The target is dienelactone hydrolase from Streptosporangiaceae.

Target sequence: MAEIILLHSAQGLRPGVAVAAETLRAGGHTVRTPDYYDGEVFADIESGLRKRDEVGMEELARRFRAIGGEVSGPVVFAGFSLGAYGAQLLAANHPMARGALLFHGGVTVDEVTDGAWPRHVPVQVHHSEGDPWVDEGEIAELAAAVGPGFEWFTYPGEAHLFADPDLPGYCETSAKLMWERVIAFLSRI

Starting minibinder: MELTERQREIVARRADDVFRRWEEAQARRAASPEGSEEYEENDRIAQALADLLRFLFRLLDPGGA

Here is the predicted structure of the unmutated complex.
């Protein structure tokens, strides 16, 4: 059974991340929720993205790699939005990676590694069909690169972060279905 | 992988874009001196895009798994 690193969105380590971690722990998993935003949280995505820009993507990648460097055993990297990028970066490059869970995000393989996607690392992607922050073309390329270990789930609507009960875009029906699929994914790892 | 109709449309549009990028990389390679860094870079790009295109088409062809 792998440990899970669950990376918060650009809105910071908000209470909804702890709720997600508890959902996973109830499924029998060990979960850590690192804070890569210096303790800051934001009420909306635009203010969270300003923080992202202030820190800079190069520095954020360094913080993600530092988080990965603290993990020496089998691990699943998971994340929301900006944290999905971090999870993907770590899953592509960490020798102990066993899977990636990408919520409301995902990029092409060449954005996270110079090599091919590792054959032993399955990926599950979840996003709203109309989410303006998700580039579905990049998800399609990722699906092609990962191949048989890739699962691509979409949900009705346009809400970003639809699984966070403390945010306005929360959709209980979609969130429950998402977590059922996540738990099934983890059972196969 | 079983795709929804909407996901199939997304994959198809991306495949069209990748094909266009592949043609451009081939054109840039052809316009470059053989052995140059530019030639080798575009050769690598064209090869990677051709591989990606093959895999995108595999997603669209349910019998091609």
């Amino acid at each position: 059974m792998a440990e899970i690193i669950l990376l918060h969105s650009a809105q910071g380590l908000r209470p909804g991340v702890a709720v997600a971690a508890e959902t996973l722990r109830a499924g029998g998993h060990t979960v850590r929720t690192p804070d890569y935003y210096d303790g800051e949280v934001f009420a909306d995505i635009e203010s969270g993205l300003r923080k992202r820009d202030e820190v800079g993507m190069e520095e954020l990648a360094r913080r993600f790699r530092a988080i990965g460097g603290e993990v020496s055993g089998p691990v699943v990297f998971a994340g929301f939005s900006l944290g999905a990028y971090g999870a993907q970066l770590l899953a592509a490059n960490h020798p102990m990676a066993r899977g990636a869970l990408l919520f409301h995000g995902g990029v092409t393989v060449d954005e996270v590694t110079d090599g091919a996607w590792p054959r032993h690392v399955p990926v599950q992607v979840h996003h709203s069909e109309g989410d303006p922050w998700v580039d579905e073309g990049e998800i399609a390329e990722l699906a092609a690169a990962v191949g048989p270990g890739f699962e691509w789930f979409t949900y009705p609507g346009e809400a970003h972060l639809f699984a966070d009960p403390d945010l306005p875009g929360y959709c209980e029906t979609s969130a429950k279905l998402m977590w059922e699929r996540v738990i099934a994914f983890l059972s196969r790892i | 992988m079983e795709l929804t109709e909407r996901q199939r449309e997304i994959v198809a549009r991306r495949a069209d874009d990748v094909f266009r990028r592949w043609e451009e990389a081939q054109a840039r390679r052809a316009a470059s001196p053989e052995g140059s860094e530019e030639y080798e870079e575009n050769d690598r790009i064209a090869q990677a895009l051709a591989d990606l295109l093959r895999f995108l088409f595999r997603l669209l062809d349910p019998g091609g798994a």

All structures and outcomes described here are computed predictions rather than experimental measurements.

## Variant 1: positions 26 and 55

Carrying p.Gln26Lys and p.Phe55Gly, the binder is predicted to bind better than the starting design. Position 26, in its first helix, has no persistent target contact before or after. In the second helix, Phe55 rests against target Ala144, which Gly55 only grazes, while binder Leu56 gains contact with target Ala140. Removing the ring may let the helix settle against these small residues, although neither mutation is tested alone. This variant becomes the current lead.

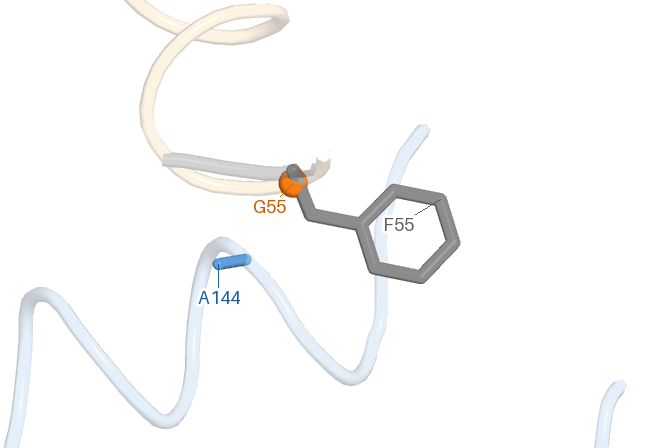
Close-up of p.Phe55Gly beside target Ala144, with the old side chain in gray, the new one in orange and target residues in blue. These views use one predicted model apiece and draw its polar contacts as dashes; the description keeps to bonds found in a majority of the models.

## Variant 2: positions 6 and 14

Benchmarked against the current lead, the variant with p.Arg6Glu and p.Arg14Tyr ranks far lower for predicted binding. In the lead, these first-helix arginines form salt bridges with the target, Arg6 to Glu136 and Arg14 to Asp135 and Glu141. The variant cannot be placed reliably, but removing positive charges and adding a negative one plausibly disfavors this acidic surface.

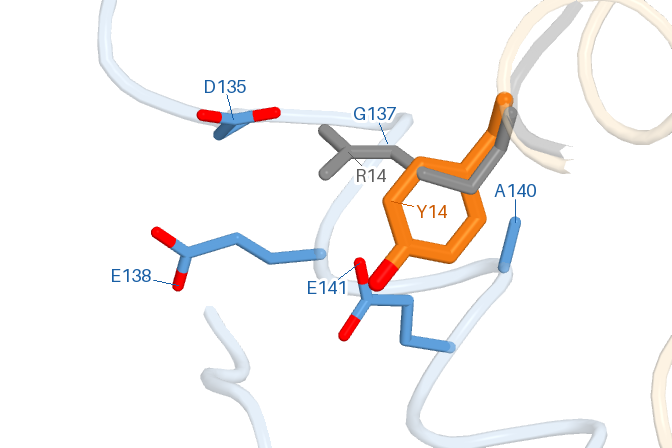
p.Arg14Tyr laid onto the earlier pose, near target Asp135, Gly137 and Glu141.

## Variant 3: positions 1 and 18

With p.Met1Asp and p.Val18Pro, predicted binding moves sharply downward. The lead's terminal Met1 lies against target Phe150, and its Val18 brushes target Glu141. No dependable binding mode emerges for the variant. Aspartate is a poor partner for an aromatic ring, and proline could distort the first helix, so either may be responsible.

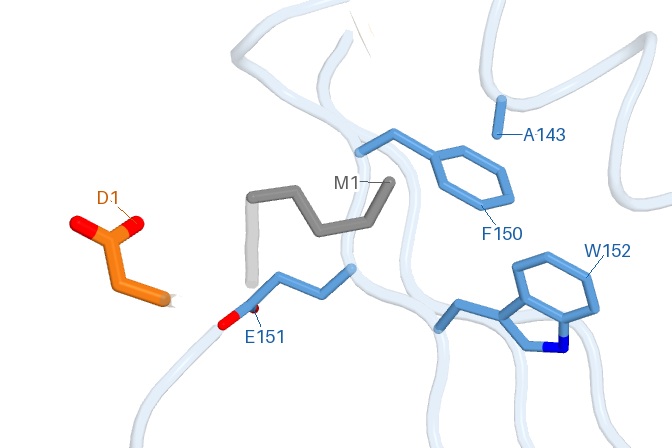
p.Met1Asp laid onto the earlier pose, near target Ala143, Phe150 and Trp152.

## Variant 4: positions 14 and 52

Carrying p.Arg14Lys and p.Leu52Trp, the binder is expected to bind far worse than the current lead. Lys14 keeps the salt bridge to target Glu141 but not the one to Asp135. Trp52, in the second helix, meets Glu141 as leucine does. Elsewhere, binder Arg21 loses its bridge to Glu141, and Leu56 leaves target Ala140. Lysine may lack the hydrogen-bonding breadth of arginine, or the large indole may push the helices away.

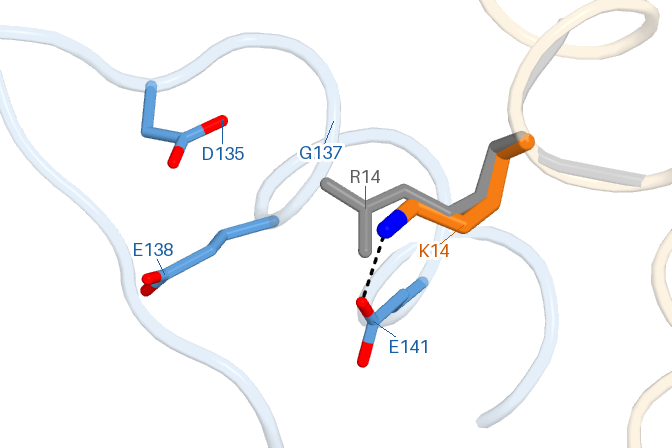
p.Arg14Lys with target Asp135, Gly137, Glu138 and Glu141.

## Variant 5: positions 14 and 35

Set against the current lead, the variant with p.Arg14Ala and p.Gly35Asp ranks much lower for predicted binding. Its placement on the target is uncertain. Binder Gly35 lies in a loop without lasting target contacts, whereas Arg14 covers target Gly137 and Glu141 and pairs with the acidic residues there. Alanine offers neither that reach nor that charge, making it the likelier cause, though an effect on the loop remains possible.

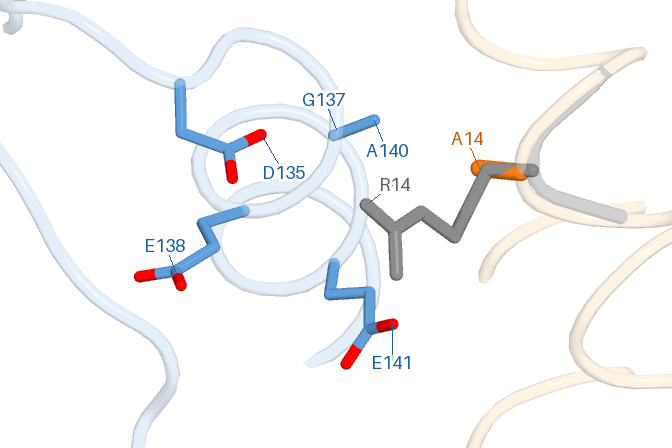
p.Arg14Ala laid onto the earlier pose, facing target Asp135, Gly137 and Glu141.

## Variant 6: positions 48 and 58

With p.Ala48Arg and p.Arg58Glu, predicted binding moves upward. Both positions are in the binder's second helix, and neither original residue engages the target. Arg48 now just reaches target Asp110, while Glu58 remains uninvolved. A positive charge near the aspartate is reasonable, but so marginal a contact does not explain the gain. Both mutations pass into the current lead.

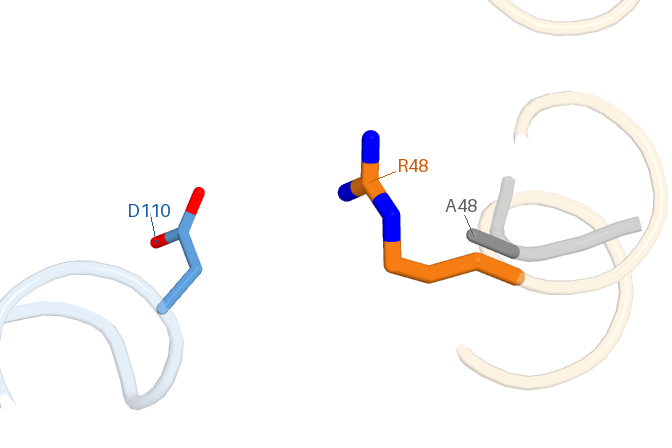
p.Ala48Arg beside target Asp110.

## Variant 7: positions 7 and 55

Carrying p.Gln7Glu and p.Gly55Phe, the binder is predicted to bind worse than the current lead. In the lead, first-helix Gln7 lies against target Trp152 and hydrogen-bonds to its backbone. The variant docks differently: Glu7 pairs with target Arg62 and touches Ala66, while Phe55 moves to target Asn93, His94 and Pro95. Phe55 is compatible with the original site in the starting design, so suspicion falls on glutamate, which lacks the hydrogen-bond donor of glutamine.

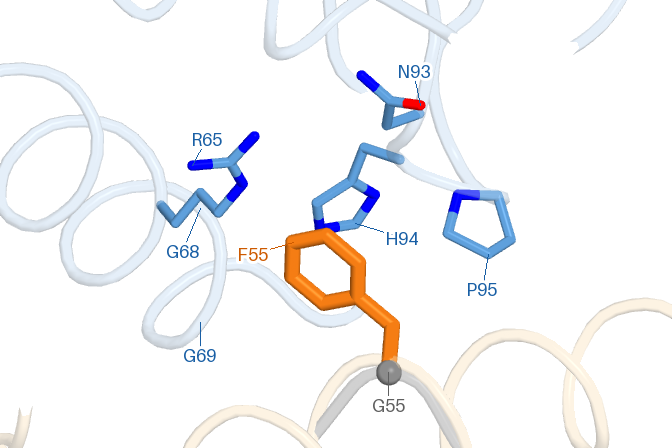
p.Gly55Phe near target Asn93, His94 and Pro95, with the old binder laid onto the new pose.

## Variant 8: positions 48 and 57

Compared with the current lead, the variant with p.Arg48Ala and p.Phe57Tyr ranks about equally for predicted binding. Ala48 gives up the faint contact with target Asp110, and second-helix position 57 has no regular target partner with either ring. Unless the mutations offset each other, Arg48 appears to contribute little. The lead is unchanged.

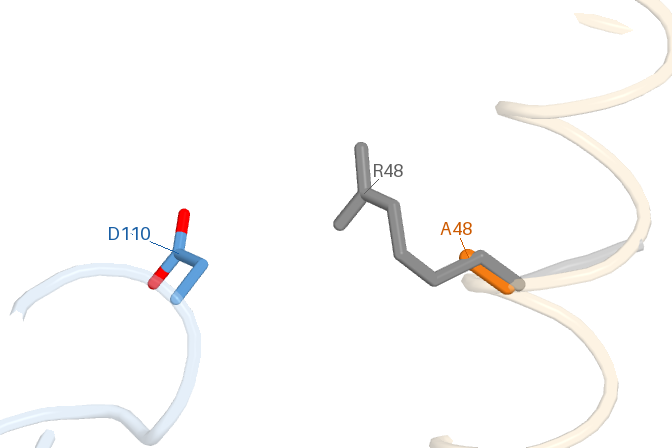
p.Arg48Ala beside target Asp110.

## Variant 9: positions 21 and 48

With p.Arg21Gln and p.Arg48Lys, predicted binding stays roughly level. Gln21, in the first helix, loses the arginine's salt bridge to target Glu141, while Lys48 turns a glancing contact with target Asp110 into a salt bridge. The changes may compensate, or both interactions may be peripheral. Neither mutation is retained.

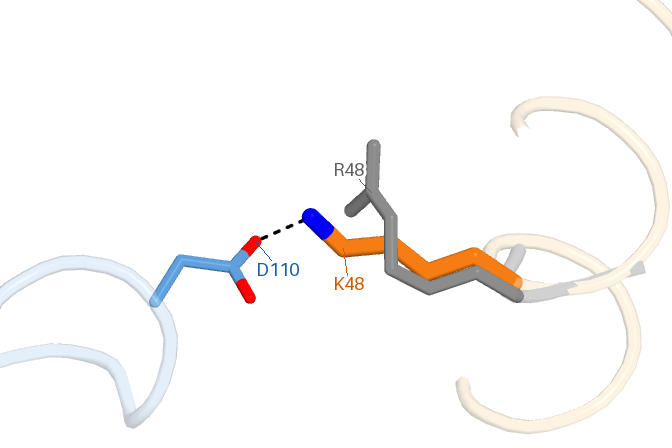
p.Arg48Lys beside target Asp110.

## Variant 10: positions 6 and 52

Carrying p.Arg6Met and p.Leu52Phe, the binder is expected to bind much worse than the current lead. Met6 still touches target Glu129 but loses the hydrogen bond to its backbone and the salt bridge to Glu136. Phe52 shifts from target Glu141 to Val109 and Asp110, and binder Ile10 leaves target Trp152. Binder Met1 gains contact with Trp152, and Arg48 bridges to Asp110, yet these additions apparently cannot offset the lost polar anchor, the bulkier ring, or both.

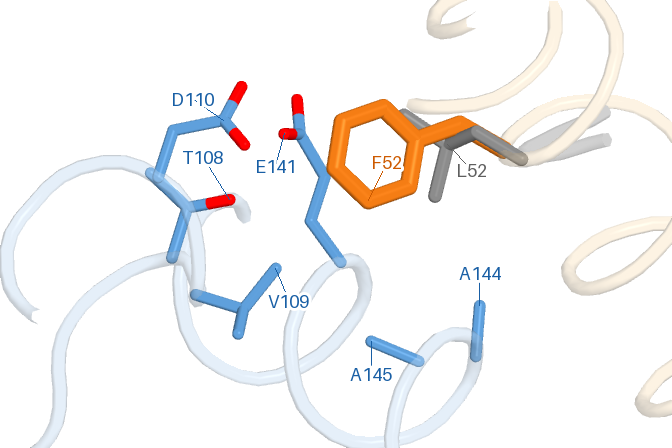
p.Leu52Phe with target Val109, Asp110, Glu141 and Ala144.

## Variant 11: positions 7 and 52

Benchmarked against the current lead, the variant with p.Gln7Glu and p.Leu52Phe ranks far lower for predicted binding. Its docking is too uncertain to show what replaces the contacts of Gln7 with target Trp152 and Leu52 with target Glu141. Each mutation has already appeared in a variant predicted to be weaker, so both the added charge and the added bulk are suspect.

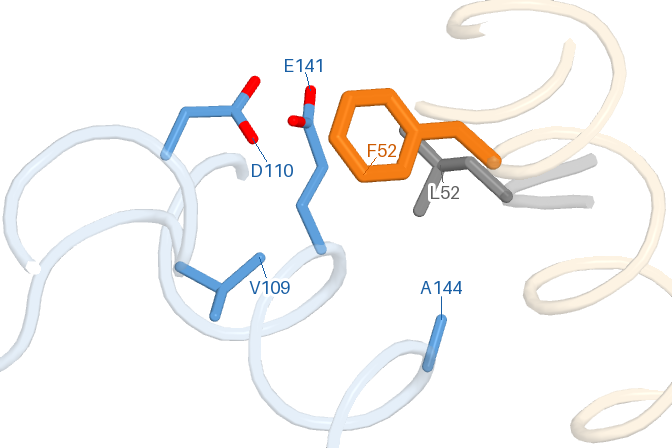
p.Leu52Phe near target Val109, Asp110, Glu141 and Ala144.

## Variant 12: positions 52 and 57

With p.Leu52Val and p.Phe57Tyr, predicted binding rises. Val52 keeps the contact with target Glu141, and Tyr57, like phenylalanine, stays off the interface. Binder Leu56 now also reaches Glu141, while Met1 loses a contact with target Glu151. A smaller residue at 52 may let the second helix sit closer, consistent with the poor predictions for aromatic rings there, although valine is not tested alone. This variant becomes the current lead.

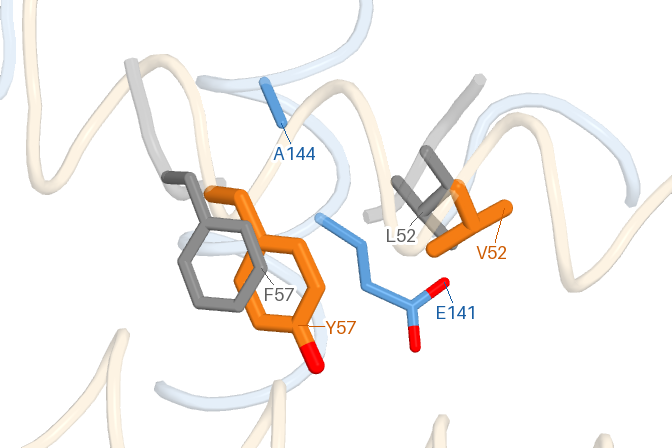
p.Leu52Val and p.Phe57Tyr with target Glu141 and Ala144.

## Variant 13: positions 6 and 11

Carrying p.Arg6Met and p.Val11Ala, the binder is predicted to bind far worse than the current lead. Met6 preserves none of the arginine's interactions with target Glu129 and Glu136. First-helix Val11 lightly touches target Ala140 and Trp152, but Ala11 grazes only Ala140, and binder Ile10 also loses Trp152. As in variant 10, removing Arg6 coincides with Ile10 leaving this ring, suggesting that the arginine helps hold the helix in place.

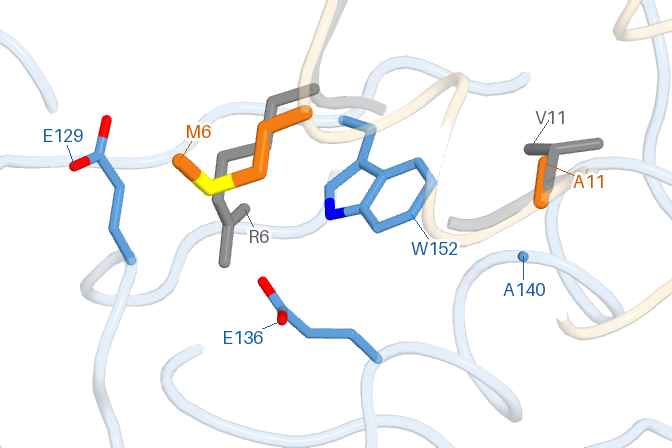
p.Arg6Met and p.Val11Ala with target Glu129, Glu136, Ala140 and Trp152.

## Variant 14: positions 14 and 26

Relative to the current lead, the variant with p.Arg14Val and p.Lys26Arg ranks much lower for predicted binding. No trustworthy arrangement of the complex is found. In this lead, Arg14 hydrogen-bonds to the backbone of target Gly137 and forms a salt bridge with Glu141, and a valine side chain can do neither. The exchange at binder position 26 is conservative and away from the interface, making it a less likely cause.

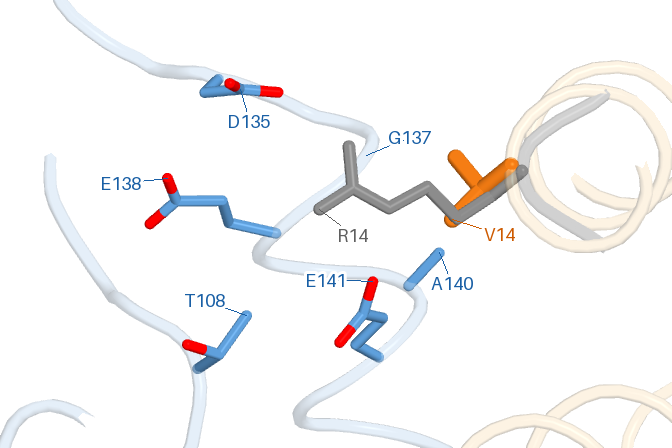
p.Arg14Val laid onto the earlier pose, facing target Asp135, Gly137 and Glu141.

## Variant 15: positions 14 and 55

With p.Arg14Ala and p.Gly55Phe, predicted binding falls steeply. The binder again lacks a well-defined position on the target. Alanine removes the side chain that grips target Gly137 and Glu141, while phenylalanine restores bulk where Gly55 skims target Ala144. Both may contribute, but the resemblance to variant 5 points toward the missing arginine.

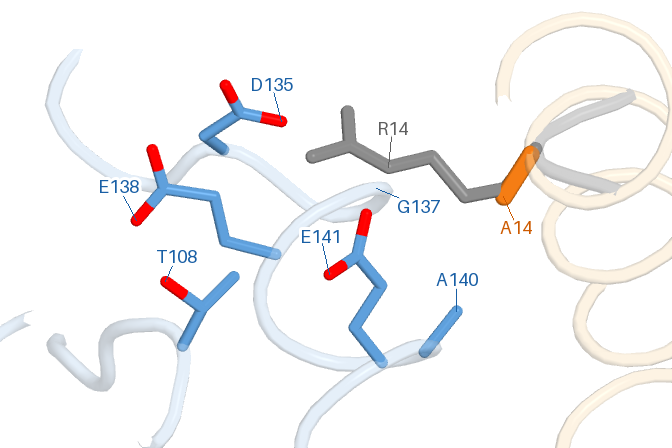
p.Arg14Ala laid onto the earlier pose, near target Gly137, Ala140 and Glu141.

## Variant 16: positions 11 and 56

Carrying p.Val11Ile and p.Leu56Lys, the binder is expected to bind far worse than the current lead. Its placement is unresolved. In the lead, Leu56 covers target Ala140, Glu141 and Ala144. Despite the nearby glutamate, lysine would probably bury a charge against the alanines' methyl groups. Ile11 could also crowd target Ala140 or Trp152.

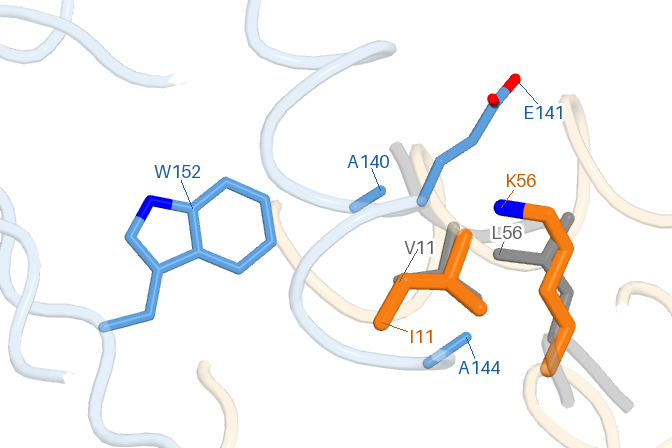
p.Leu56Lys and p.Val11Ile with target Ala140, Glu141, Ala144 and Trp152.

## Variant 17: positions 1 and 56

Benchmarked against the current lead, the variant with p.Met1Trp and p.Leu56Ile ranks about the same for predicted binding. Whereas Met1 touches target Ala143 and Phe150, Trp1 extends along target Phe150 to Phe153 and hydrogen-bonds to the Trp152 backbone. Binder Leu3 and Val11 gain contacts with target Trp152 and Ala140, respectively. However, Ile56 retains only target Ala144, and binder Asp17 approaches the like-charged target Glu141. Gains and losses may cancel, and the lead stands.

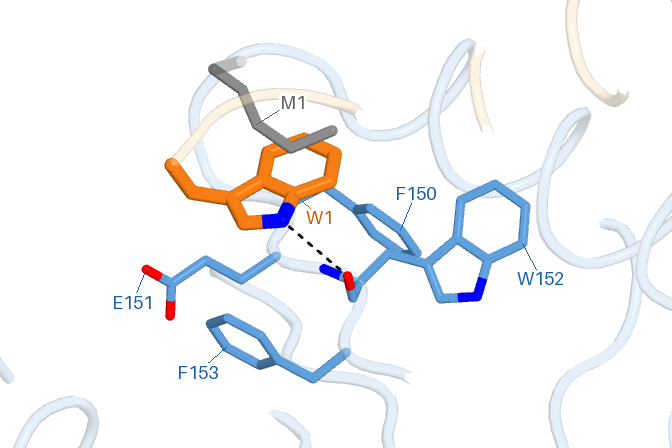
p.Met1Trp along target Phe150 to Phe153, with the old binder laid onto the new pose.

## The final design

The best design overall is variant 12, which accumulates p.Gln26Lys, p.Ala48Arg, p.Leu52Val, p.Phe55Gly, p.Phe57Tyr and p.Arg58Glu. It is predicted to bind far better than the starting design, and its interface is modelled with confidence.

Final sequence: MELTERQREIVARRADDVFRRWEEAKARRAASPEGSEEYEENDRIAQRLADVLRGLYELLDPGGA

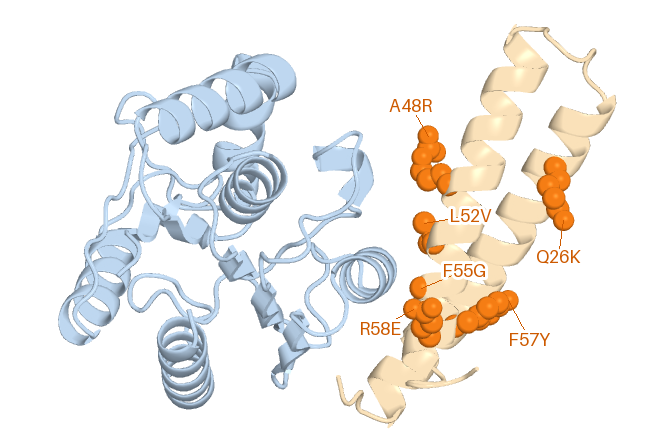
The final complex, with the target in pale blue, the binder in pale orange and side chains that differ from the start as orange spheres.

## What the predictions favor

Because the mutations come in pairs, preferences at single positions are inferences. On the binder's first helix, the predictions favor arginine at position 6, facing target Glu129 and Glu136, and at position 14, facing Gly137 and Glu141. Every variant replacing either arginine is predicted to be far weaker, even with lysine at 14. Between them, Gln7 supplies a neutral hydrogen-bonding amide for the backbone of target Trp152, and Ile10 a nonpolar surface against its ring. Position 1 suits a hydrophobic residue beside target Phe150.

The second helix meets the target's largely alanine face around Ala140, Ala143 and Ala144. Here the predictions favor aliphatic side chains, namely Val52, Leu56 and Leu59, with little bulk at 55. Binder positions 21 and 48 appear more tolerant.

The changes to avoid are loss of either anchoring arginine, acidic residues at binder positions 1, 6 and 7, proline within the first helix, aromatic rings at 52 and 55, and a buried charge at 56.